# Fitting a nanobody to a HicA toxin

A lone tryptophan sits in this binding site, on a strand just after a loop arginine, with helices supplying much of the remaining surface. The target is an addiction module toxin of the HicA family from Fibrobacter, and the binder is a nanobody. Every structure and binding verdict here comes from computation, not experiment.

Target sequence: MIYISADKRINDFCNALIRSGRWNYYRGGKHSILKHKAPTSRKALVVAITPSNGNTFKVLEREYNHYIRAFLIQTGVIIA

Starting nanobody: QVQLVESGGGSVQAGGSLRLSCAASGVTSSDYVMGWFRQAPGKQREFVAAILVFIGNTYYADSVKGRFTITRDNAKNTMYLQMDSLKPEDTAVYYCNALILKPYDGYARYWGQGTQVTVSS

Co-folded model of the target and the binder:
Amino acid sequence: MIYISADKRINDFCNALIRSGRWNYYRGGKHSILKHKAPTSRKALVVAITPSNGNTFKVLEREYNHYIRAFLIQTGVIIA
Amino acid sequence: QVQLVESGGGSVQAGGSLRLSCAASGVTSSDYVMGWFRQAPGKQREFVAAILVFIGNTYYADSVKGRFTITRDNAKNTMYLQMDSLKPEDTAVYYCNALILKPYDGYARYWGQGTQVTVSS
């Protein structure tokens, strides 16, 4: 378990993504970054270490959902 | 070795309900997708529903939205499809599917053997 954020939900979510093996973690000053490992992907999730409001987790979850939906369409699990 | 075993298929009258189960074994990752596809005679296999095992998000084909509910029991590593308000056009072989997300952009796809669902008018 890596400490990423003071918010437990954000911390658990990001650690699960890192454990999946598809994301690299980079620690910055006020933000951490989860960058997708694929060389052709530019996807990054920016995470506040100290969230300023309660919407920070919702934004992060929305960004992940956008990413995973593209993968689900690509693999034929869902139809766009 | 990943294995998917379906159960719960059968025959019901229109308007009835069935619950399908898919037990997964041999999966070592938490970042995978489970779902259901179906294939009626003479038709292509079509998507029914999926669940992201990691975050619990669900997806449904328009034809089943509001009637079918996909859920997962993480402790049993088992996915369920509750099928309510069944119609004759829901008659098909239902296949459990798993997409195991691998590092980078890789993935592995696994299928169950299928379970027959028959809805009589």

Numbering is sequential along each chain, not by an antibody scheme. All changes are made to the template, the best nanobody so far, whose binding loops are CDR1, CDR2 and CDR3.

## 1. Positions 59 and 99

Before Tyr59 to Asn and Leu99 to Lys go on an order sheet, do they hurt binding? Yes, predicted binding suffers.

Tyr59 in CDR2 rests on the target's Leu72 and Ile78, and Leu99 in CDR3 on its Thr75 and Val77. The new design cannot be placed reliably, perhaps because polar replacements suit this largely hydrophobic patch poorly. The template stays.

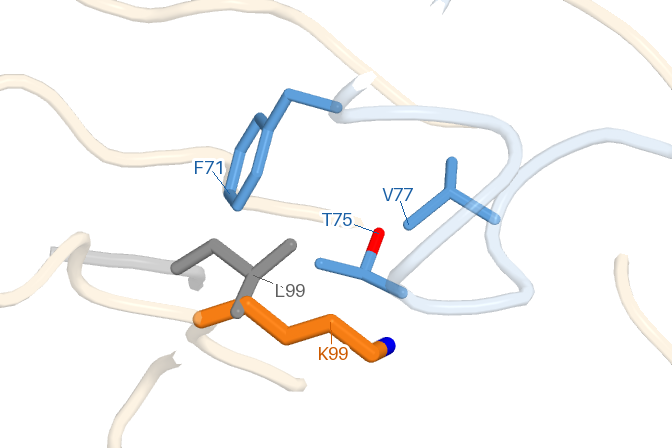
Leu99 to Lys, with the old side chain gray, the new one orange, and the target's Phe71, Thr75 and Val77 blue. Only one of the repeated predictions is pictured each time, with dashes for its possible hydrogen bonds; the text counts only contacts that most of the models share.

## 2. Positions 59 and 105

Do Tyr59 to Pro and Asp105 to Glu weaken binding? Yes, they are predicted to, and neither is kept.

Proline removes the ring that covers the target's Leu72 and Ile78, while glutamate lengthens a CDR3 side chain lying against its Ala38. No dependable complex emerges to show which matters more.

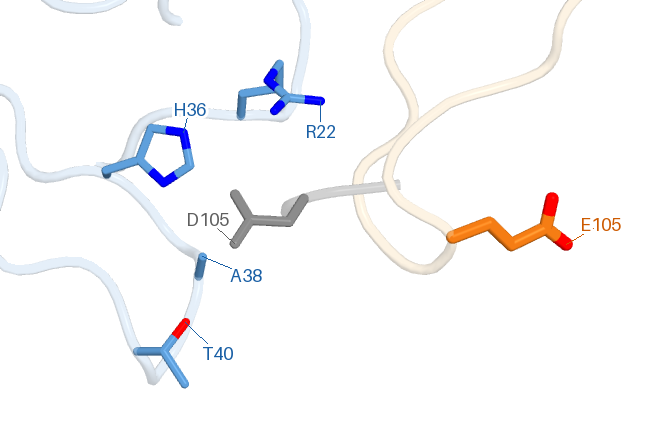
Asp105 to Glu, overlaid on the template's pose, with the target's Arg22, His36, Ala38 and Thr40.

## 3. Positions 54, 55 and 101

True or false: Phe54 to Leu, Ile55 to Thr and Leu101 to Tyr strengthen binding? True, predicted binding improves.

In CDR2, Leu54 still meets the target's Phe13 and Leu17, trading Ala16 for Tyr64. Thr55 keeps isoleucine's contacts and adds a hydrogen bond to the target's Asn65, as the binder's Asn57 loses its own. In CDR3, Tyr101 extends to the target's His36 and Ile68 and makes a backbone hydrogen bond with Arg22. Any of these could contribute, and all three changes enter the template.

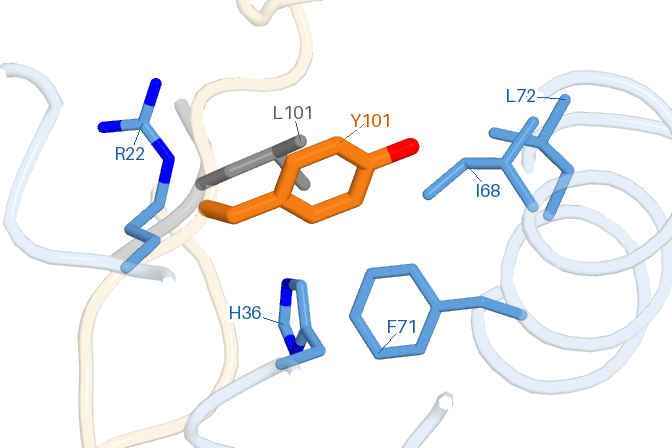
Leu101 to Tyr, with the target's Arg22, His36, Ile68 and Phe71.

## 4. Positions 57 and 109

After Asn57 to Glu and Arg109 to Trp, how well does the nanobody bind? Better than before, the prediction says, so both carry forward.

Position 57 in CDR2 touches the target's Asn65 either way. Position 109 in CDR3 exchanges a hydrogen bond to the target's Thr75 backbone for contact with Val77. Covering that hydrophobic side chain may be worth more than the lost bond.

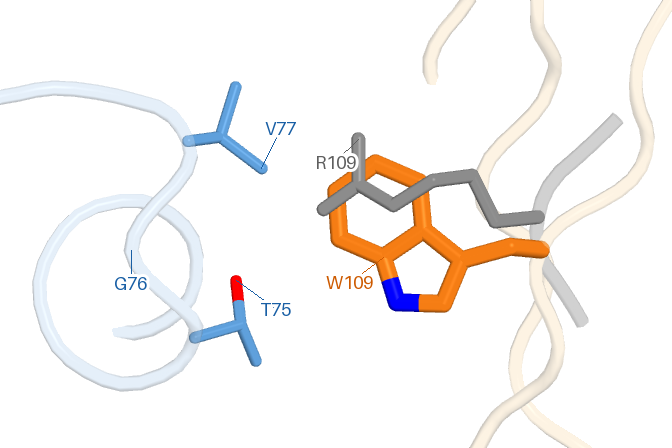
Arg109 to Trp, with the target's Thr75, Gly76 and Val77.

## 5. Positions 29, 103, 104 and 107

Before ordering Ser29 to Asp, Pro103 to Val, Tyr104 to Gly and Tyr107 to Trp, should we expect harm? No, they help predicted binding, and all are kept.

Asp29 in CDR1 stays against the target's Ser20 and adds a salt bridge to Arg22, a plausible but unisolated source of the gain. In CDR3, Val103 settles against the target's Arg22 and Lys37, where proline only grazes Gly21 and Lys37. Position 104 has no stable partner before or after. Trp107 keeps the target's Phe71 but loses Thr75.

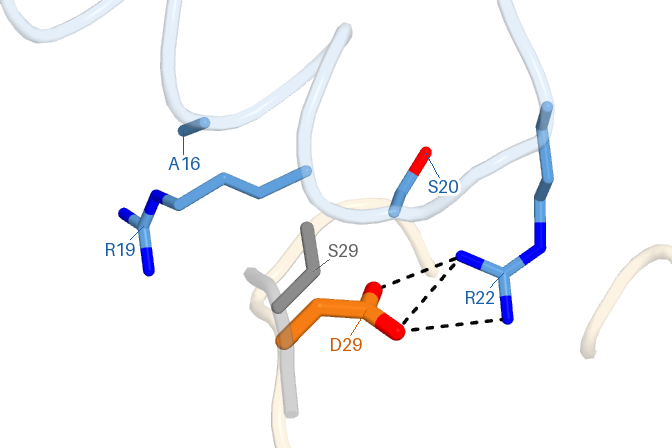
Ser29 to Asp, with the target's Arg19, Ser20 and Arg22.

## 6. Positions 55 and 103

Do Thr55 to Ile and Val103 to Met weaken binding? Yes, predicted binding falls sharply, so the template stands.

Isoleucine lacks the hydroxyl with which Thr55 can bond to the target's Asn65, and methionine puts a longer chain beside its Arg22 and Lys37. The complex is too uncertain to read. Since the starting design accommodates Ile55, the missing hydroxyl may be only part of the explanation.

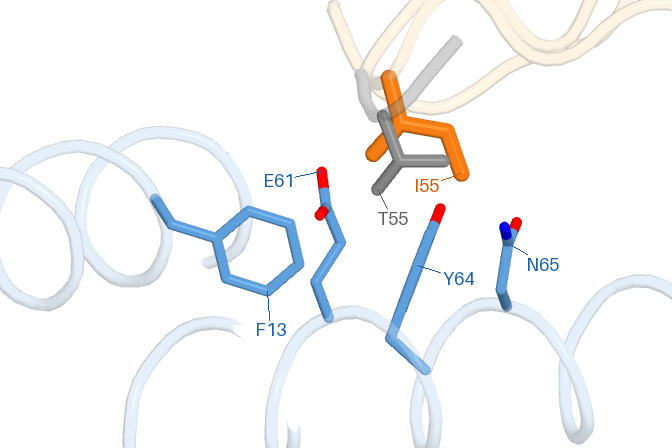
Thr55 to Ile, with the target's Phe13, Glu61, Tyr64 and Asn65.

## 7. Positions 31, 55, 57 and 100

True or false: Asp31 to Asn, Thr55 to Leu, Glu57 to Asp and Ile100 to Leu strengthen binding? False; modelled binding is far weaker, and none is kept.

Asp31 in CDR1 forms a salt bridge with the target's Arg22 and hydrogen bonds to Ser20, Trp23 and Tyr64. Asparagine removes its charge. Thr55 and Glu57 both adjoin the target's Asn65, while Ile100 in CDR3 only brushes its Arg22. Without a trustworthy new structure, disrupted polar contacts remain a guess.

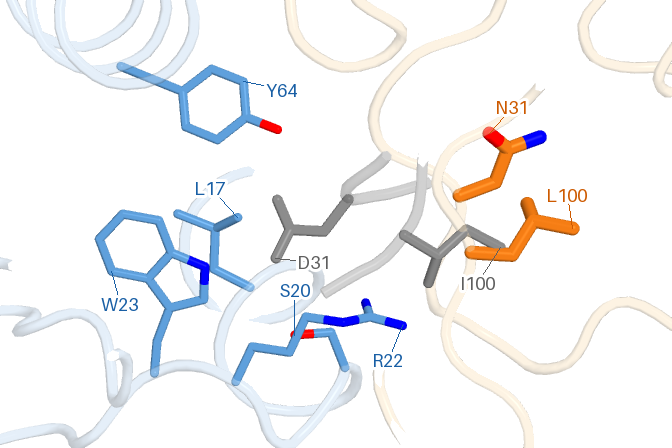
Asp31 to Asn and Ile100 to Leu, overlaid on the template's pose, with the target's Ser20, Arg22, Trp23 and Tyr64.

## 8. Positions 103 and 107

After Val103 to Gln and Trp107 to Ile, how well does the nanobody bind? About as well as before, by prediction, so the template is unchanged.

Gln103 swaps contact with the target's Arg22 and Lys37 for a hydrogen bond to its Gly21 backbone. Ile107 still reaches the target's Phe71, suggesting that this contact needs no large ring.

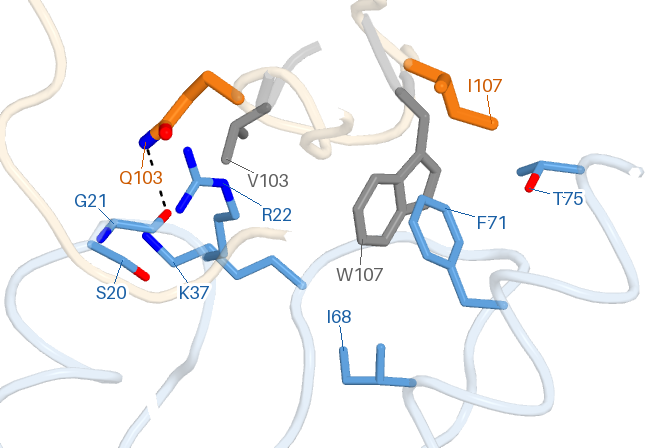
Val103 to Gln and Trp107 to Ile, with the target's Gly21, Arg22, Lys37 and Phe71.

## 9. Positions 99 and 101

Before Leu99 to Ile and Tyr101 to Glu go on order, do they hurt binding? No, they are predicted to help, and both join the template.

Leu99 merely skims the target's Leu72, whereas Ile99 lies against its Phe71. Glu101 gives up tyrosine's contacts with the target's Arg22 and Ala38 but hydrogen bonds to His36 and Tyr67, which seem to suit a carboxylate. Meanwhile, the binder's Asp31 and Ile100 close in on that arginine.

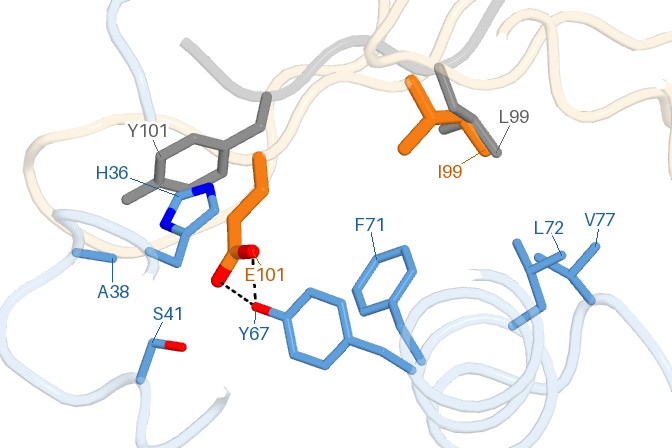
Tyr101 to Glu and Leu99 to Ile, with the target's His36, Tyr67, Phe71 and Leu72.

## 10. Positions 32 and 107

Do Tyr32 to Val and Trp107 to Val weaken binding? No, they strengthen it in the model, and both are kept.

Position 32 in CDR1 hardly reaches the target either way. Val107 sits on the target's Phe71 and Thr75, where tryptophan meets Ile68 and Phe71. Elsewhere, the binder's Asp31, Val33 and Leu52 gain packing, though other contacts lapse, including Glu101's hydrogen bond to the target's His36. Smaller side chains may let the loops settle differently, but the contacts give no single explanation.

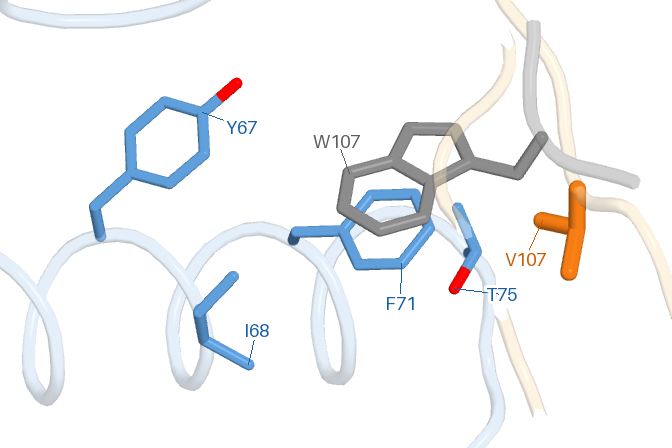
Trp107 to Val, with the target's Ile68, Phe71 and Thr75.

## 11. Positions 31 and 52

True or false: Asp31 to Glu and Leu52 to Phe strengthen binding? False; predicted binding gets weaker, and both are dropped.

Glu31 preserves the salt bridge and hydrogen bonds. Phe52 in CDR2 loses the target's Tyr64 and gains Leu72. Nearby, the binder's Tyr59 loses that same leucine and its hydrogen bond to the target's Asn65 backbone, while Ile99 leaves the target's Phe71. The added bulk may be displacing useful neighbours.

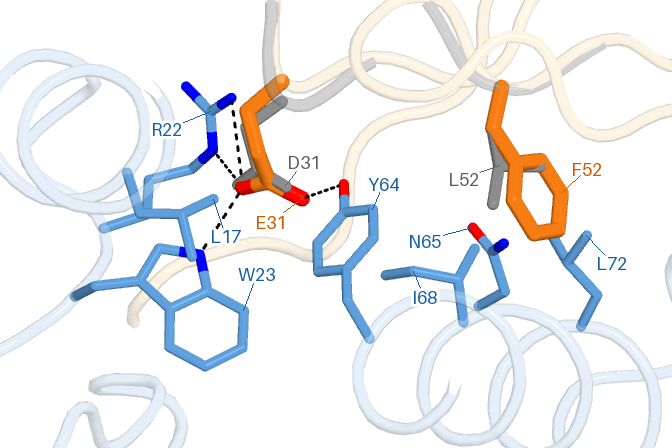
Asp31 to Glu and Leu52 to Phe, with the target's Arg22, Trp23, Tyr64, Asn65 and Leu72.

## 12. Positions 54, 59 and 101

After Leu54 to Ile, Tyr59 to Arg and Glu101 to Val, how well does the nanobody bind? Far less well, by prediction, so the template holds.

Ile54 keeps leucine's partners. Arg59, however, brings a positive charge close to the target's Arg69, where tyrosine lies against it. Val101 retains only the target's Phe71, losing the salt bridge to Arg42 and the hydrogen bonds with Tyr67 and, through backbone, His36. Charge repulsion and lost polar pairing probably both contribute.

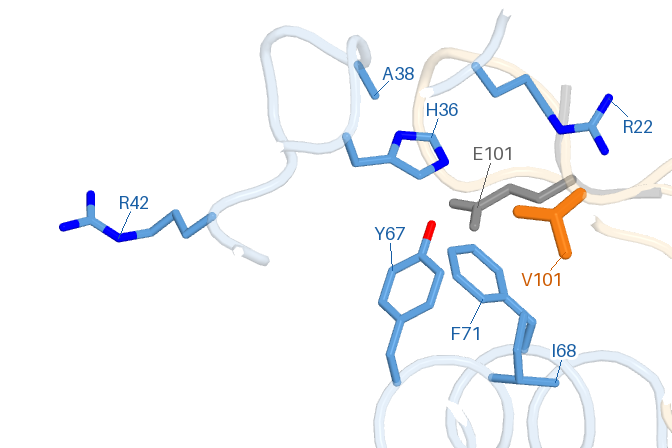
Glu101 to Val, with the target's His36, Arg42, Tyr67 and Phe71.

## 13. Positions 52, 55 and 101

Before ordering Leu52 to Ile, Thr55 to His and Glu101 to Tyr, should we expect harm? Yes, computed binding suffers badly, and none is adopted.

The nanobody finds no convincing placement. Isoleucine changes the branching beside the target's Tyr64, Asn65 and Ile68, and histidine may crowd the same helix. Tyr101, although part of an earlier improvement, cannot replace glutamate's salt bridge to the target's Arg42.

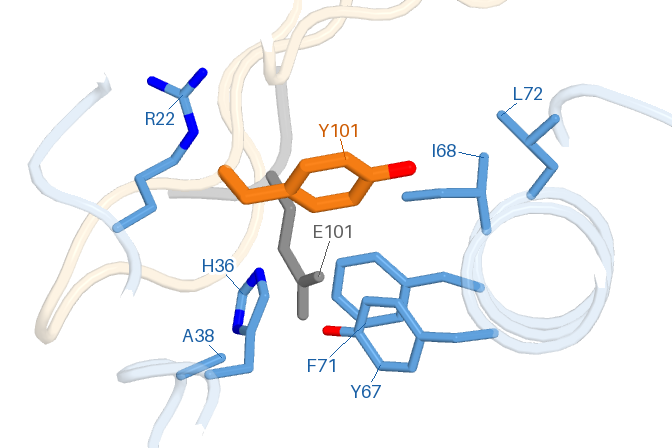
Glu101 to Tyr, with the target's Arg22, His36, Tyr67 and Phe71.

## 14. Positions 31 and 33

Do Asp31 to Ser and Val33 to Ser weaken binding? Yes, predicted binding drops steeply, and the template remains.

Ser31 keeps none of aspartate's hold on the target's Leu17, Arg22, Trp23 and Tyr64. Ser33 scarcely reaches the target's Leu72, which valine covers. The nanobody shifts, and its Asp29 loses its salt bridge too, suggesting that this stretch of CDR1 helps position the whole binder.

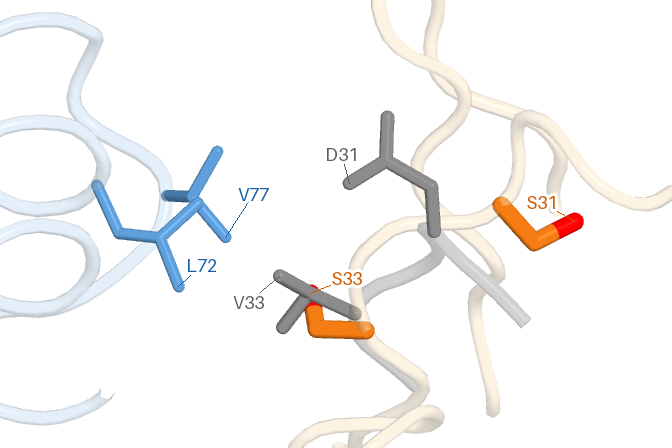
Asp31 to Ser and Val33 to Ser, with the template overlaid on the new pose beside the target's Leu72 and Val77.

## 15. Positions 29, 59 and 105

True or false: Asp29 to Glu, Tyr59 to Lys and Asp105 to Glu strengthen binding? False; expected binding is far weaker, so all are discarded.

No reliable arrangement emerges, leaving us to reason from the template. Longer acids may spoil Asp29's salt bridge to the target's Arg22 or Asp105's hydrogen bonds to the target's Thr40. Lys59 would also put positive charge near the target's Arg69.

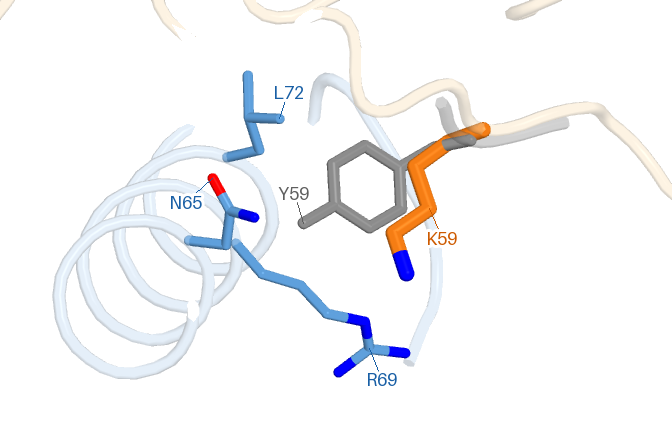
Tyr59 to Lys, with the target's Asn65, Arg69 and Leu72.

## 16. Positions 54 and 55

After Leu54 to Glu and Thr55 to Tyr, how well does the nanobody bind? Much less well, the prediction says, and neither change is kept.

The new geometry is uncertain. Glutamate would bring a charge among the target's Phe13, Leu17 and Tyr64, a hydrophobic setting. Tyrosine may be too large for threonine's place beside the target's Glu61, Tyr64 and Asn65.

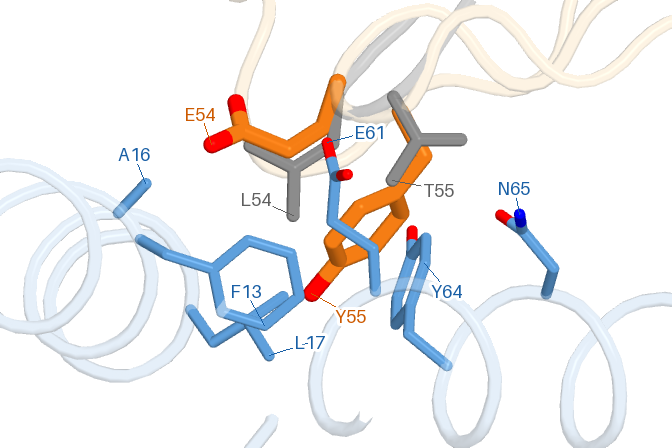
Thr55 to Tyr and Leu54 to Glu, overlaid on the template's pose, with the target's Phe13, Leu17, Glu61, Tyr64 and Asn65.

## What this target wants

Design 10 is the best overall, with a confidently modelled interface and far better predicted binding than the start.

Final sequence: QVQLVESGGGSVQAGGSLRLSCAASGVTDSDVVMGWFRQAPGKQREFVAAILVLTGETYYADSVKGRFTITRDNAKNTMYLQMDSLKPEDTAVYYCNAIIEKVGDGVAWYWGQGTQVTVSS

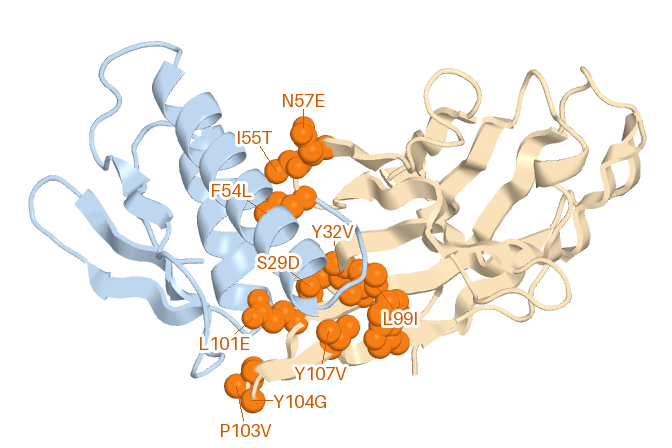
The whole final complex, with the target pale blue, the binder pale orange, and side chains that differ from the start as orange spheres.

The predictions favor acids facing the target's arginines and hydrogen bond donors. The binder's Asp29 and Asp31 pair with the target's Arg22, and Asp31 also bonds to the target's Trp23 and Tyr64. Glu101 serves the target's Arg42 and Tyr67, and Asp105 its Thr40.

Along the target's helices, they favor modest hydrophobic side chains at binder positions 33, 52, 54, 99 and 107, a small hydrogen bonding threonine at 55, and tyrosine at 59. Trp109 covers the target's Val77, while position 103 appears to accept valine or glutamine.

Because the changes always come in groups, each preference is an inference. With that caution, the predictions favor avoiding positive charge at 59, charge at 54 or 99, extra bulk at 52 or 55, longer acids at 29, 31 or 105, and loss of the acids at 31 and 101.